# Shaping a minibinder against Chlorobium acylphosphatase

The starting design is a 69-residue minibinder that lays its second helix against acylphosphatase from Chlorobium. All structures and binding effects described here are computed predictions, not laboratory measurements.

Target sequence: MTRRVHLIVSGRVQSVGFRMFIDRAARELQLSGWVKNLTGGNVEVNAQGAAPMIDELIKRAETGPSKSQVTGISIRELEPDSSLSGFSVIF

Starting binder sequence: QLYPVNLGGIEFYLTKEDMALAKKYSELFRIINGELERNEKALPESDEQYEFADSVYDKREAAYKALAQ

Predicted complex (target, then binder):
């Protein structure tokens, strides 16, 4: 089952390697989408792939790299987008 | 001394210290004739590598936003 999720990650999550941590995790989990920093300090993730792999990404996002401190994750389900391929860090 | 590099069509600047780190972590980034390339097959293995890669993207983003002003 293919799922697509939109995550807003809050906490000390910018300038601590969080985007690169998510990028690595998404590539390992064979997910498509992107990750970006938001003005105001949060990180936004758009990820699509197999439902168990989406669940694992969210679990890893709750931890983050060792210098991060995640205080919350907002999760919204989106319709799958067949045009997504690969995973990247964007603006 | 700042060194011009280009990643994904965005020109920005690295310090001498940044250039040394890019060479140290050469499996993540390579600098070829002023072009900085992300090795998409290599994955960061440590918090230090995550932080460095993140800082490169921070500098790239700052340069992009300055062009949009």
């Amino acid at each position: 089952m293919t799922r697509r999720v939109h995550l807003i990650v809050s906490g000390r999550v910018q300038s601590v390697g969080f985007r690169m941590f998510i990028d690595r995790a998404a590539r390992e989990l064979q997910l498509s989408g992107w990750v970006k920093n938001l003005t105001g300090g949060n990180v936004e993730v758009n990820a699509q792939g197999a439902a168990p792999m989406i669940d694992e990404l969210i679990k890893r996002a709750e931890t983050g790299p060792s210098k991060s401190q995640v205080t919350g994750i907002s999760i919204r389900e989106l319709e799958p987008d067949s045009s997504l391929s690969g995973f990247s860090v964007i603006f | 001394q700042l060194y011009p590099v280009n990643l994904g069509g965005i020109e920005f600047y690295l310090t001498k210290e940044d250039m040394a780190l890019a060479k140290k972590y050469s499996e993540l980034f390579r600098i070829i004739n002023g072009e900085l390339e992300r090795n998409e097959k290599a994955l960061p293995e440590s918090d230090e590598q995550y932080e460095f890669a993140d800082s490169v993207y921070d500098k790239r983003e700052a340069a992009y936003k300055a062009l949009a002003q």

Along that helix, binder Tyr50, Ala53 and Tyr57 gather around target Met20, while binder Asp54, Asp58 and Glu61 form salt bridges with target Arg19. The helix begins beside target Ser66 and Lys67 and ends against target Phe91. The binder loop leading into it faces target Arg24 and Arg27.

Each step mutates the binder and is compared with the baseline, the best design so far.

## The start of the helix

What happens when Asp47, which hydrogen-bonds to target Ser66, mutates to Tyr?

The mutation is predicted to weaken binding and is dropped. The variant has no reliable placement on the target. A small polar side chain probably fits beside this target loop better than a bulky ring.

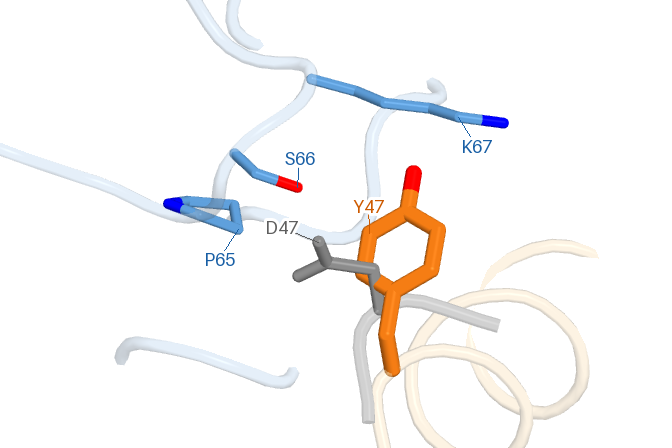
Asp47 to Tyr, with the old side chain in gray, the new one in orange, and target Pro65, Ser66 and Lys67 in blue. The close-ups each come from a single predicted structure, whose polar contacts are dashed; the discussion ignores those that don't recur across predictions.

Loop residue Pro44 touches target Arg24 and hydrogen-bonds to it through the backbone, while Glu51 forms a salt bridge with target Lys67. How does Pro44 to Ala with Glu51 to Gln fare?

The pair is a predicted loss, so the baseline stands. The bound arrangement is uncertain, and either a looser loop or the missing charge could be responsible.

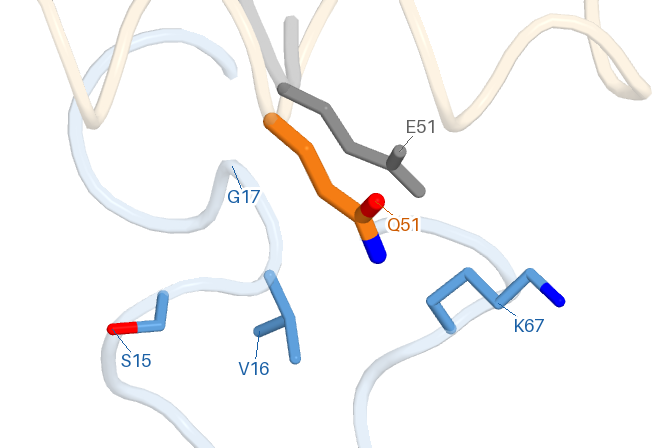
Glu51 to Gln near target Ser15, Val16, Gly17 and Lys67.

Tyr50 nestles against target Gly17, Met20, Phe21 and Arg24, also hydrogen-bonding to that arginine. What does Tyr50 to Phe do?

It is predicted to strengthen binding, and Phe50 joins the baseline. The ring keeps the same neighbors without the hydrogen bond. In this largely nonpolar site, taking a hydroxyl out of water may cost more than the bond repays.

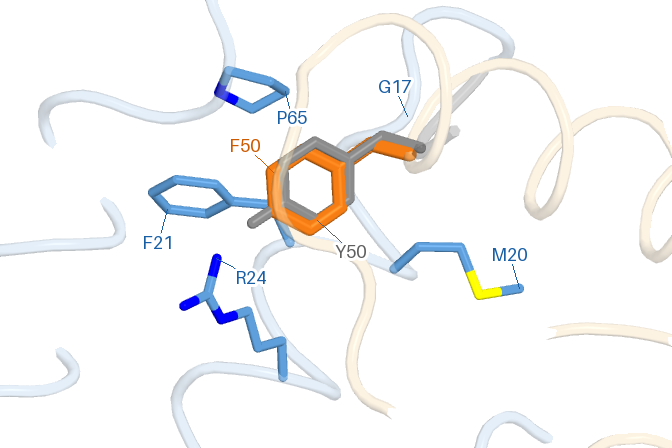
Tyr50 to Phe among target Gly17, Met20, Phe21, Arg24 and Pro65.

## The loop and the far end of the helix

Glu40 pairs with target Arg27, and Glu61 pairs with target Arg19 while touching target Phe91. What follows from Glu40 to Lys with Glu61 to Gln?

The calculation disfavors the combination, and neither mutation is kept. Both salt bridges vanish, leaving Lys40 with a backbone hydrogen bond to target Arg27 and Gln61 against target Phe91. Poorer charge matching is the likely cause, though the two effects cannot be separated.

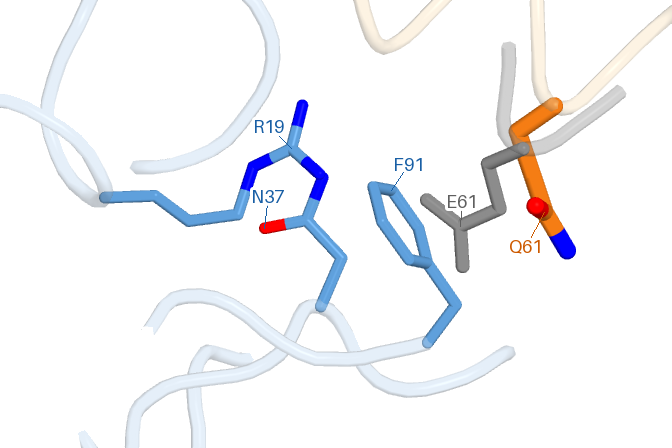
Glu61 to Gln beside target Arg19, Asn37 and Phe91.

Leu43 rests against target Arg24, Arg27 and Glu28. What if Leu43 to Phe accompanies Glu51 to Gln, at the salt bridge to target Lys67?

Binding is predicted to weaken, and the baseline stays. Phe43 touches both arginines but not target Glu28. Gln51 touches target Val16 and Lys67 without a salt bridge, while binder Glu45 gains one to target Arg24. Both steps containing Gln51 lose ground, which suggests that the charge matters, although neither isolates it.

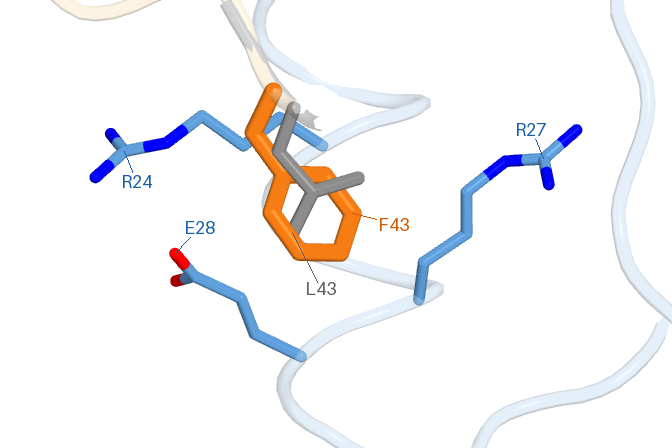
Leu43 to Phe beside target Arg24, Arg27 and Glu28.

Tyr25, in another loop, makes no lasting target contact, and Arg60 leans on target Phe91. How does Tyr25 to Phe with Arg60 to Ala compare?

This is a predicted gain, and both mutations carry forward. Phe25 stays out of contact, Ala60 still meets target Phe91, and binder Ile10 regains its starting contact with that ring. Trimming a long, positive side chain may let the ring settle, but Phe25 could also contribute.

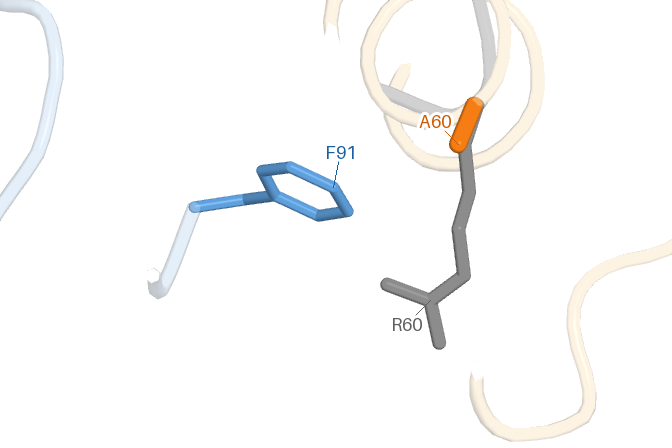
Arg60 to Ala next to target Phe91.

Glu45, in the loop before the helix, only grazes target Arg24. What comes of Glu45 to Arg?

A large predicted loss follows, and Glu45 stays. No dependable complex emerges. Although the old contact is faint, a positive charge here may be repelled by the target arginine.

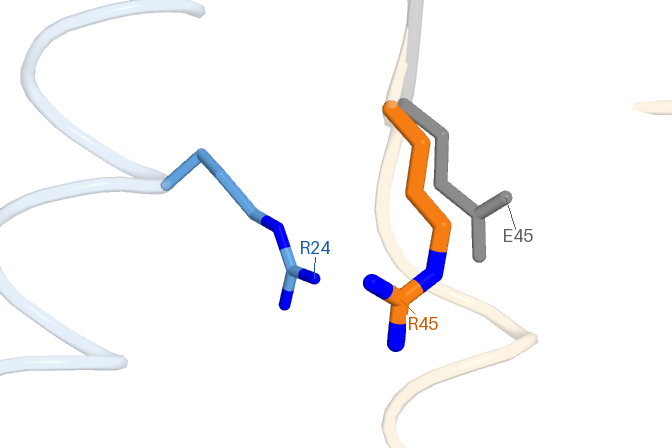
Glu45 to Arg next to target Arg24.

## The middle of the helix and the binder's strands

Ala53 sits against target Met20. What is the effect of Ala53 to Ser?

It is strongly disfavored by the calculation and discarded. The binder's position becomes uncertain. Serine adds only a hydroxyl, so this close contact with methionine seems to tolerate polarity poorly.

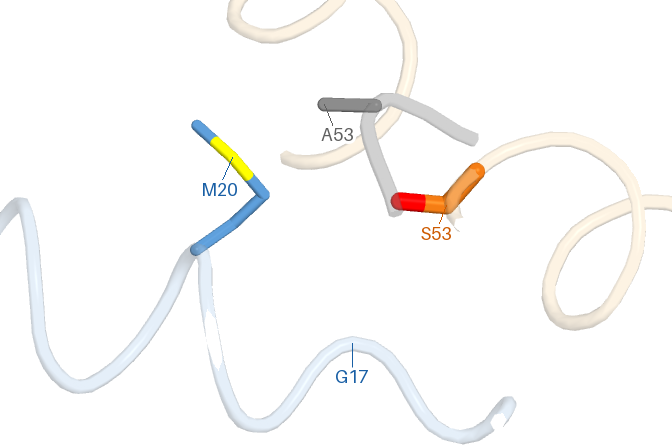
Ala53 to Ser near target Gly17 and Met20.

Strand residue Arg38 forms a salt bridge with target Asp23 and lies near the like charge of target Arg27. Leu14, on another strand, and loop residue Lys41 have no stable target contacts. What do Leu14 to Phe, Arg38 to Phe and Lys41 to Asn do together?

They are predicted to strengthen binding greatly, and all three enter the baseline. Neither phenylalanine holds a target contact, and Asn41 just brushes target Arg27. Binder Asp47 now reaches target Pro65, while Glu40 loses its salt bridge to target Arg27. These contacts do not explain so large a gain. Less positive charge near the target's arginines may help, but no single mutation can take the credit.

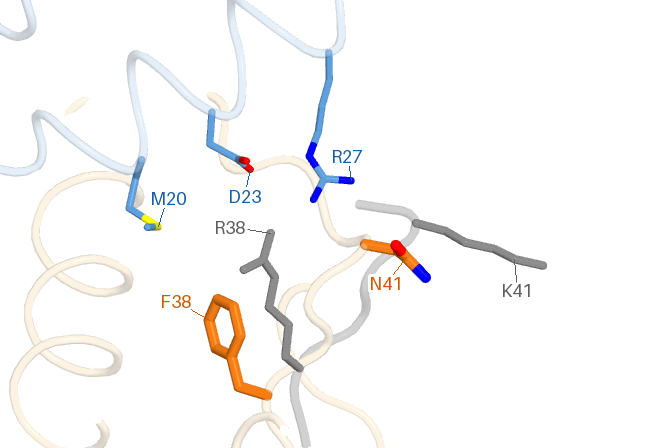
Arg38 to Phe and Lys41 to Asn, with target Met20, Asp23 and Arg27.

On this baseline, how does Ala53 to Asp fare at the contact with target Met20?

The result is a large predicted loss, so alanine remains. The variant cannot be placed with confidence. As with serine, a polar group probably suits this spot badly, and burying a charge would add to the cost.

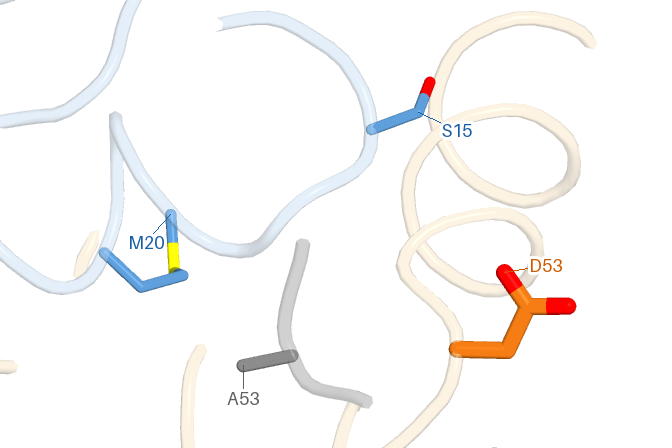
Ala53 to Asp, laid onto the earlier design's pose, with target Ser15 and Met20.

## The aromatic face and its flanks

Phe50 touches target Gly17, Met20, Phe21 and Arg24, while Tyr57 spans target Met20, Val89 and Phe91. What about Phe50 to His with Tyr57 to Ile?

Predicted binding weakens sharply, and both are rejected. No trustworthy bound structure is available. Histidine is more polar and isoleucine has less reach, so either could spoil the nonpolar cover around target Met20.

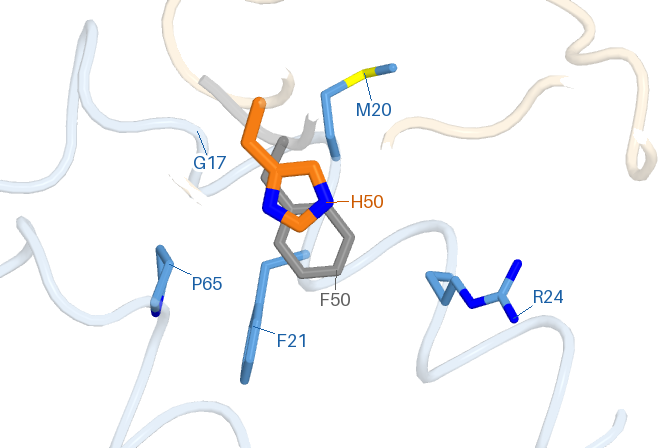
Phe50 to His among target Gly17, Met20, Phe21, Arg24 and Pro65.

Asn41 lightly contacts target Arg27. What happens when Asn41 to Gly joins Tyr57 to Val, replacing the ring that spans target Met20, Val89 and Phe91?

The calculation strongly disfavors this step, leaving the baseline unchanged. Gly41 has no persistent contact, and Val57 reaches only target Arg19 and Met20. Binder Ile10 and Ala60 lose target Phe91, and Glu40 loses its backbone hydrogen bond to target Arg27. The tyrosine may help organize the patch around target Phe91, though glycine could also loosen the loop.

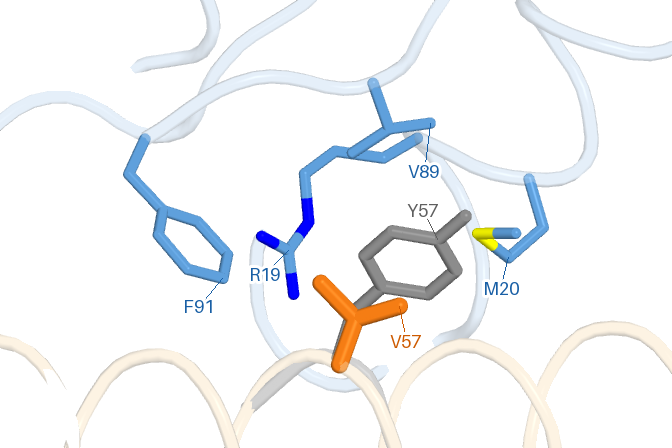
Tyr57 to Val with target Arg19, Met20, Val89 and Phe91.

Leu43 lies along target Arg24 and Arg27, with a backbone hydrogen bond to the former, and Glu61 meets target Arg19 and Phe91. How does Leu43 to Trp with Glu61 to Phe turn out?

It brings a large predicted loss and is set aside. The new contacts cannot be read reliably. Tryptophan may crowd the loop, and phenylalanine cannot replace the salt bridge to target Arg19.

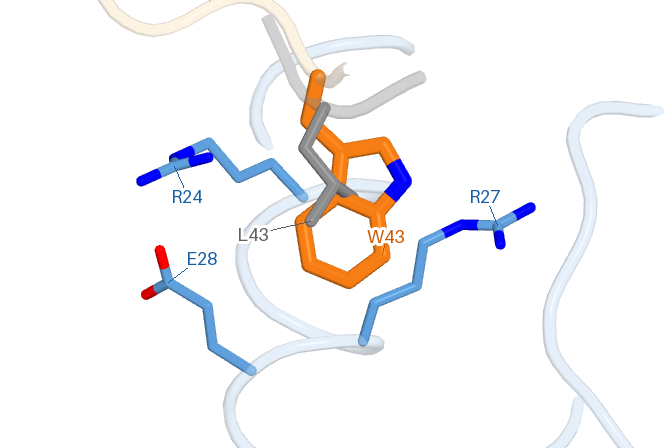
Leu43 to Trp beside target Arg24, Arg27 and Glu28.

Ala60 and Glu61 both touch target Phe91, and the glutamate also pairs with target Arg19. What results from Ala60 to Phe with Glu61 to Trp?

Binding is predicted to be much weaker, so neither is retained. The modelled binder finds no convincing position. Adjacent large rings may overfill the space by target Phe91, and the acidic partner for target Arg19 is again missing.

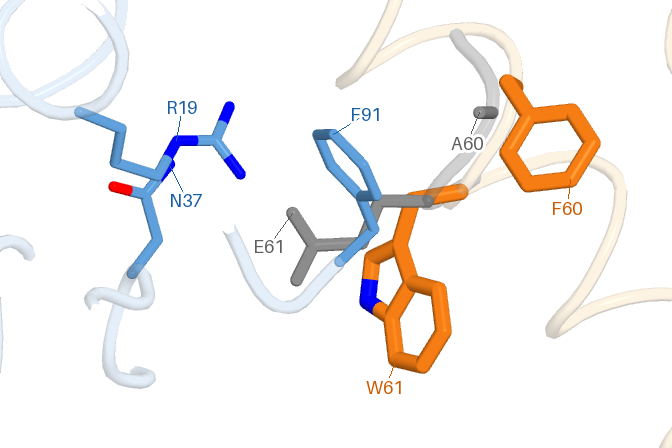
Glu61 to Trp and Ala60 to Phe near target Arg19, Asn37 and Phe91.

Glu40 makes a backbone hydrogen bond to target Arg27. What if Glu40 to Leu is combined with Tyr57 to Val, at the contact with target Met20, Val89 and Phe91?

This is a large predicted loss, and the baseline holds. Leu40 rests on target Arg27, and Val57 touches target Met20 and Phe91 but misses Val89. Binder Ile10 and Ala60 again lose target Phe91. That recurrence suggests valine is too short to support the patch, although it is never tested alone.

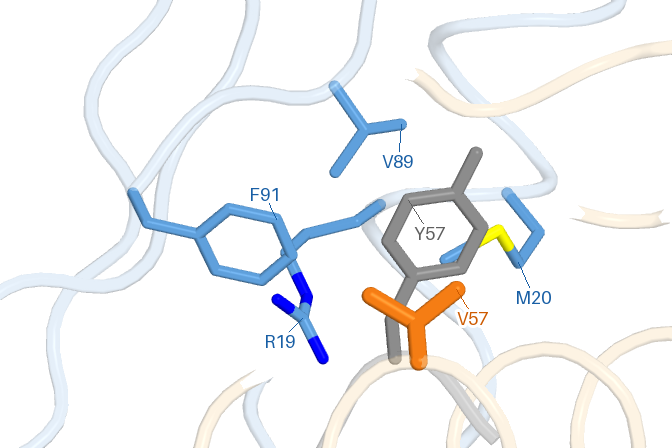
Tyr57 to Val beside target Arg19, Met20, Val89 and Phe91.

Pro44 now only skims target Arg24, Glu61 engages target Arg19 and Phe91, and Lys65, farther along the helix, has no regular partner. What do Pro44 to Arg, Glu61 to Arg and Lys65 to Arg produce?

The trio is strongly disfavored by the calculation and goes no further. Its bound geometry is unresolved. Repulsion is plausible, since the mutations at 44 and 61 put new positive charges near target arginines.

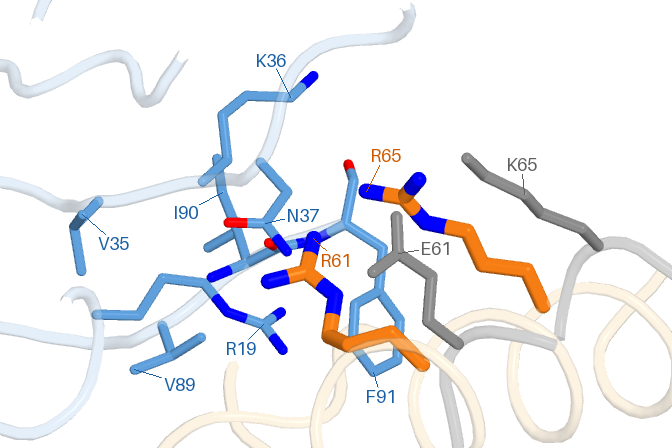
Glu61 to Arg and Lys65 to Arg, laid onto the earlier design's pose, with target residues including Arg19, Asn37 and Phe91.

## Around target Met20 and Arg24

Phe50 lies against target Gly17, Met20, Phe21 and Arg24. What does Phe50 to Tyr do in the present baseline?

Restoring the hydroxyl is predicted to weaken binding, so Phe50 stays. Tyr50 has the same neighbors but lacks its original hydrogen bond to target Arg24, and binder Asp47 loses touch with target Pro65. The comparison agrees in both directions, suggesting that the site prefers a wholly nonpolar ring.

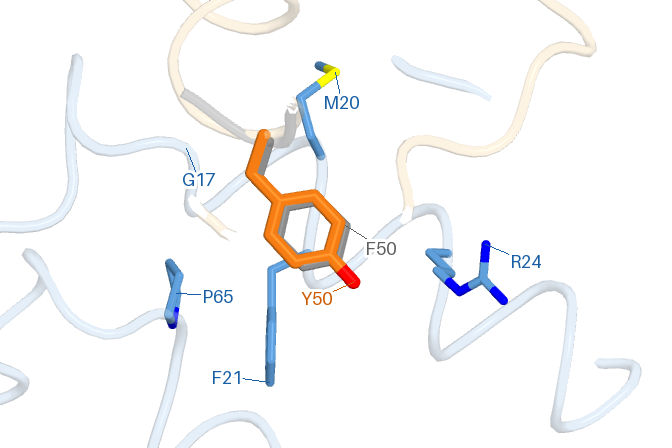
Phe50 to Tyr among target Gly17, Met20, Phe21, Arg24 and Pro65.

Ala53 touches target Met20, Ala60 touches target Phe91, and Tyr57 touches both as well as target Val89. How do Ala53 to Ile, Tyr57 to Phe and Ala60 to Phe fare?

Together they give a large predicted loss and are not adopted. Each position keeps its partners, yet binder Ile10 loses target Phe91, Asp47 no longer nestles against target Ser66, and Glu40 loses its backbone bond to target Arg27. Extra bulk at the alanine sites may shift the whole binder, though the missing tyrosine hydroxyl could matter too.

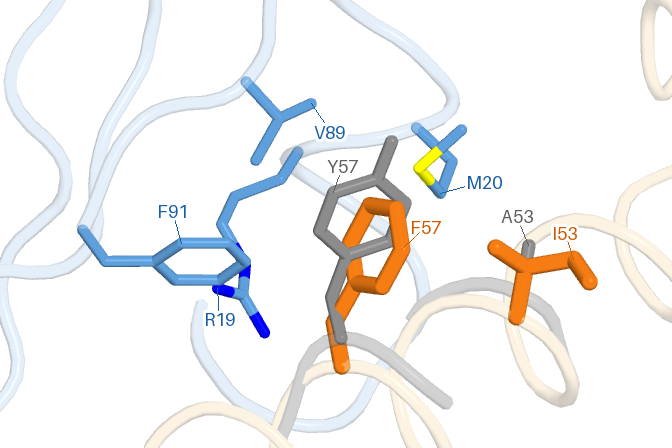
Tyr57 to Phe and Ala53 to Ile with target Arg19, Met20, Val89 and Phe91.

In this baseline, Glu45 forms a salt bridge with target Arg24. What is the effect of Glu45 to Trp?

It is predicted to weaken binding greatly, and the glutamate is kept. Trp45 lies against target Met20 and Arg24. Binder Ala42 gains a backbone hydrogen bond to that arginine, while Leu43 stops resting against it. Together with the arginine variant, this suggests that negative charge at 45 is worth more than added surface.

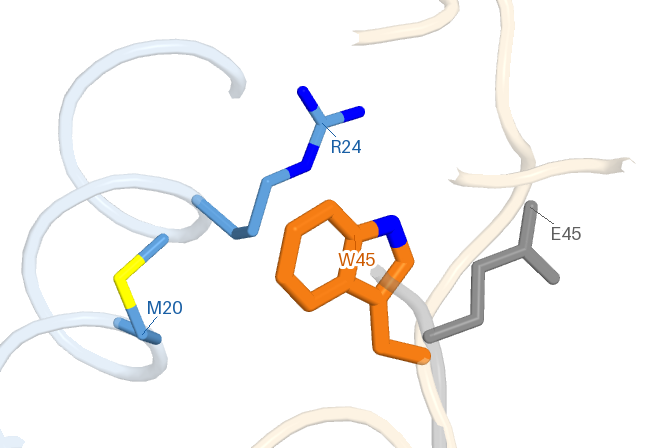
Glu45 to Trp beside target Met20 and Arg24.

## The whole interface

The best design carries Leu14 to Phe, Tyr25 to Phe, Arg38 to Phe, Lys41 to Asn, Tyr50 to Phe and Arg60 to Ala. It shows a large predicted gain over the start, and its interface is modelled with confidence.

Final binder sequence: QLYPVNLGGIEFYFTKEDMALAKKFSELFRIINGELEFNENALPESDEQFEFADSVYDKAEAAYKALAQ

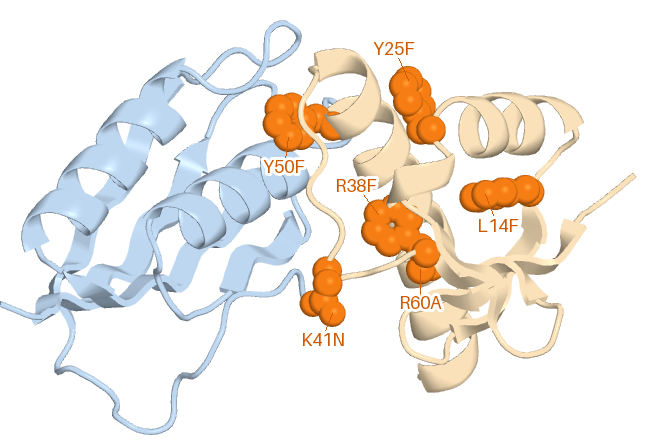
The final complex, with the target in pale blue, the binder in pale orange and the side chains that differ from the start as orange spheres.

The predictions favor a helix with a closely fitted nonpolar face around target Met20: phenylalanine at binder position 50, a small alanine at 53 and tyrosine at 57. That tyrosine joins binder Ile10, Ala60, Glu61 and Tyr64 around target Phe91. Single mutations support the choices at 50 and 53, whereas the evidence at 57 and 60 comes from combinations.

Around this core, they favor acidic side chains. Binder Asp54, Asp58 and Glu61 meet target Arg19, Glu45 meets target Arg24, Glu51 meets target Lys67, and Asp47 hydrogen-bonds to target Ser66. Asp54 also bonds to the target backbone from Ser15 to Gly17, though its importance, like that of Asp58, is inferred from structure alone. In the loop, Leu43 covers target Arg24 and Arg27, and combinations that enlarge it are disfavored.

The predictions argue against positive charge facing the target's arginines, polar groups at 50 or 53, short branched side chains at 57, and bulky replacements for the interface's alanines and acids.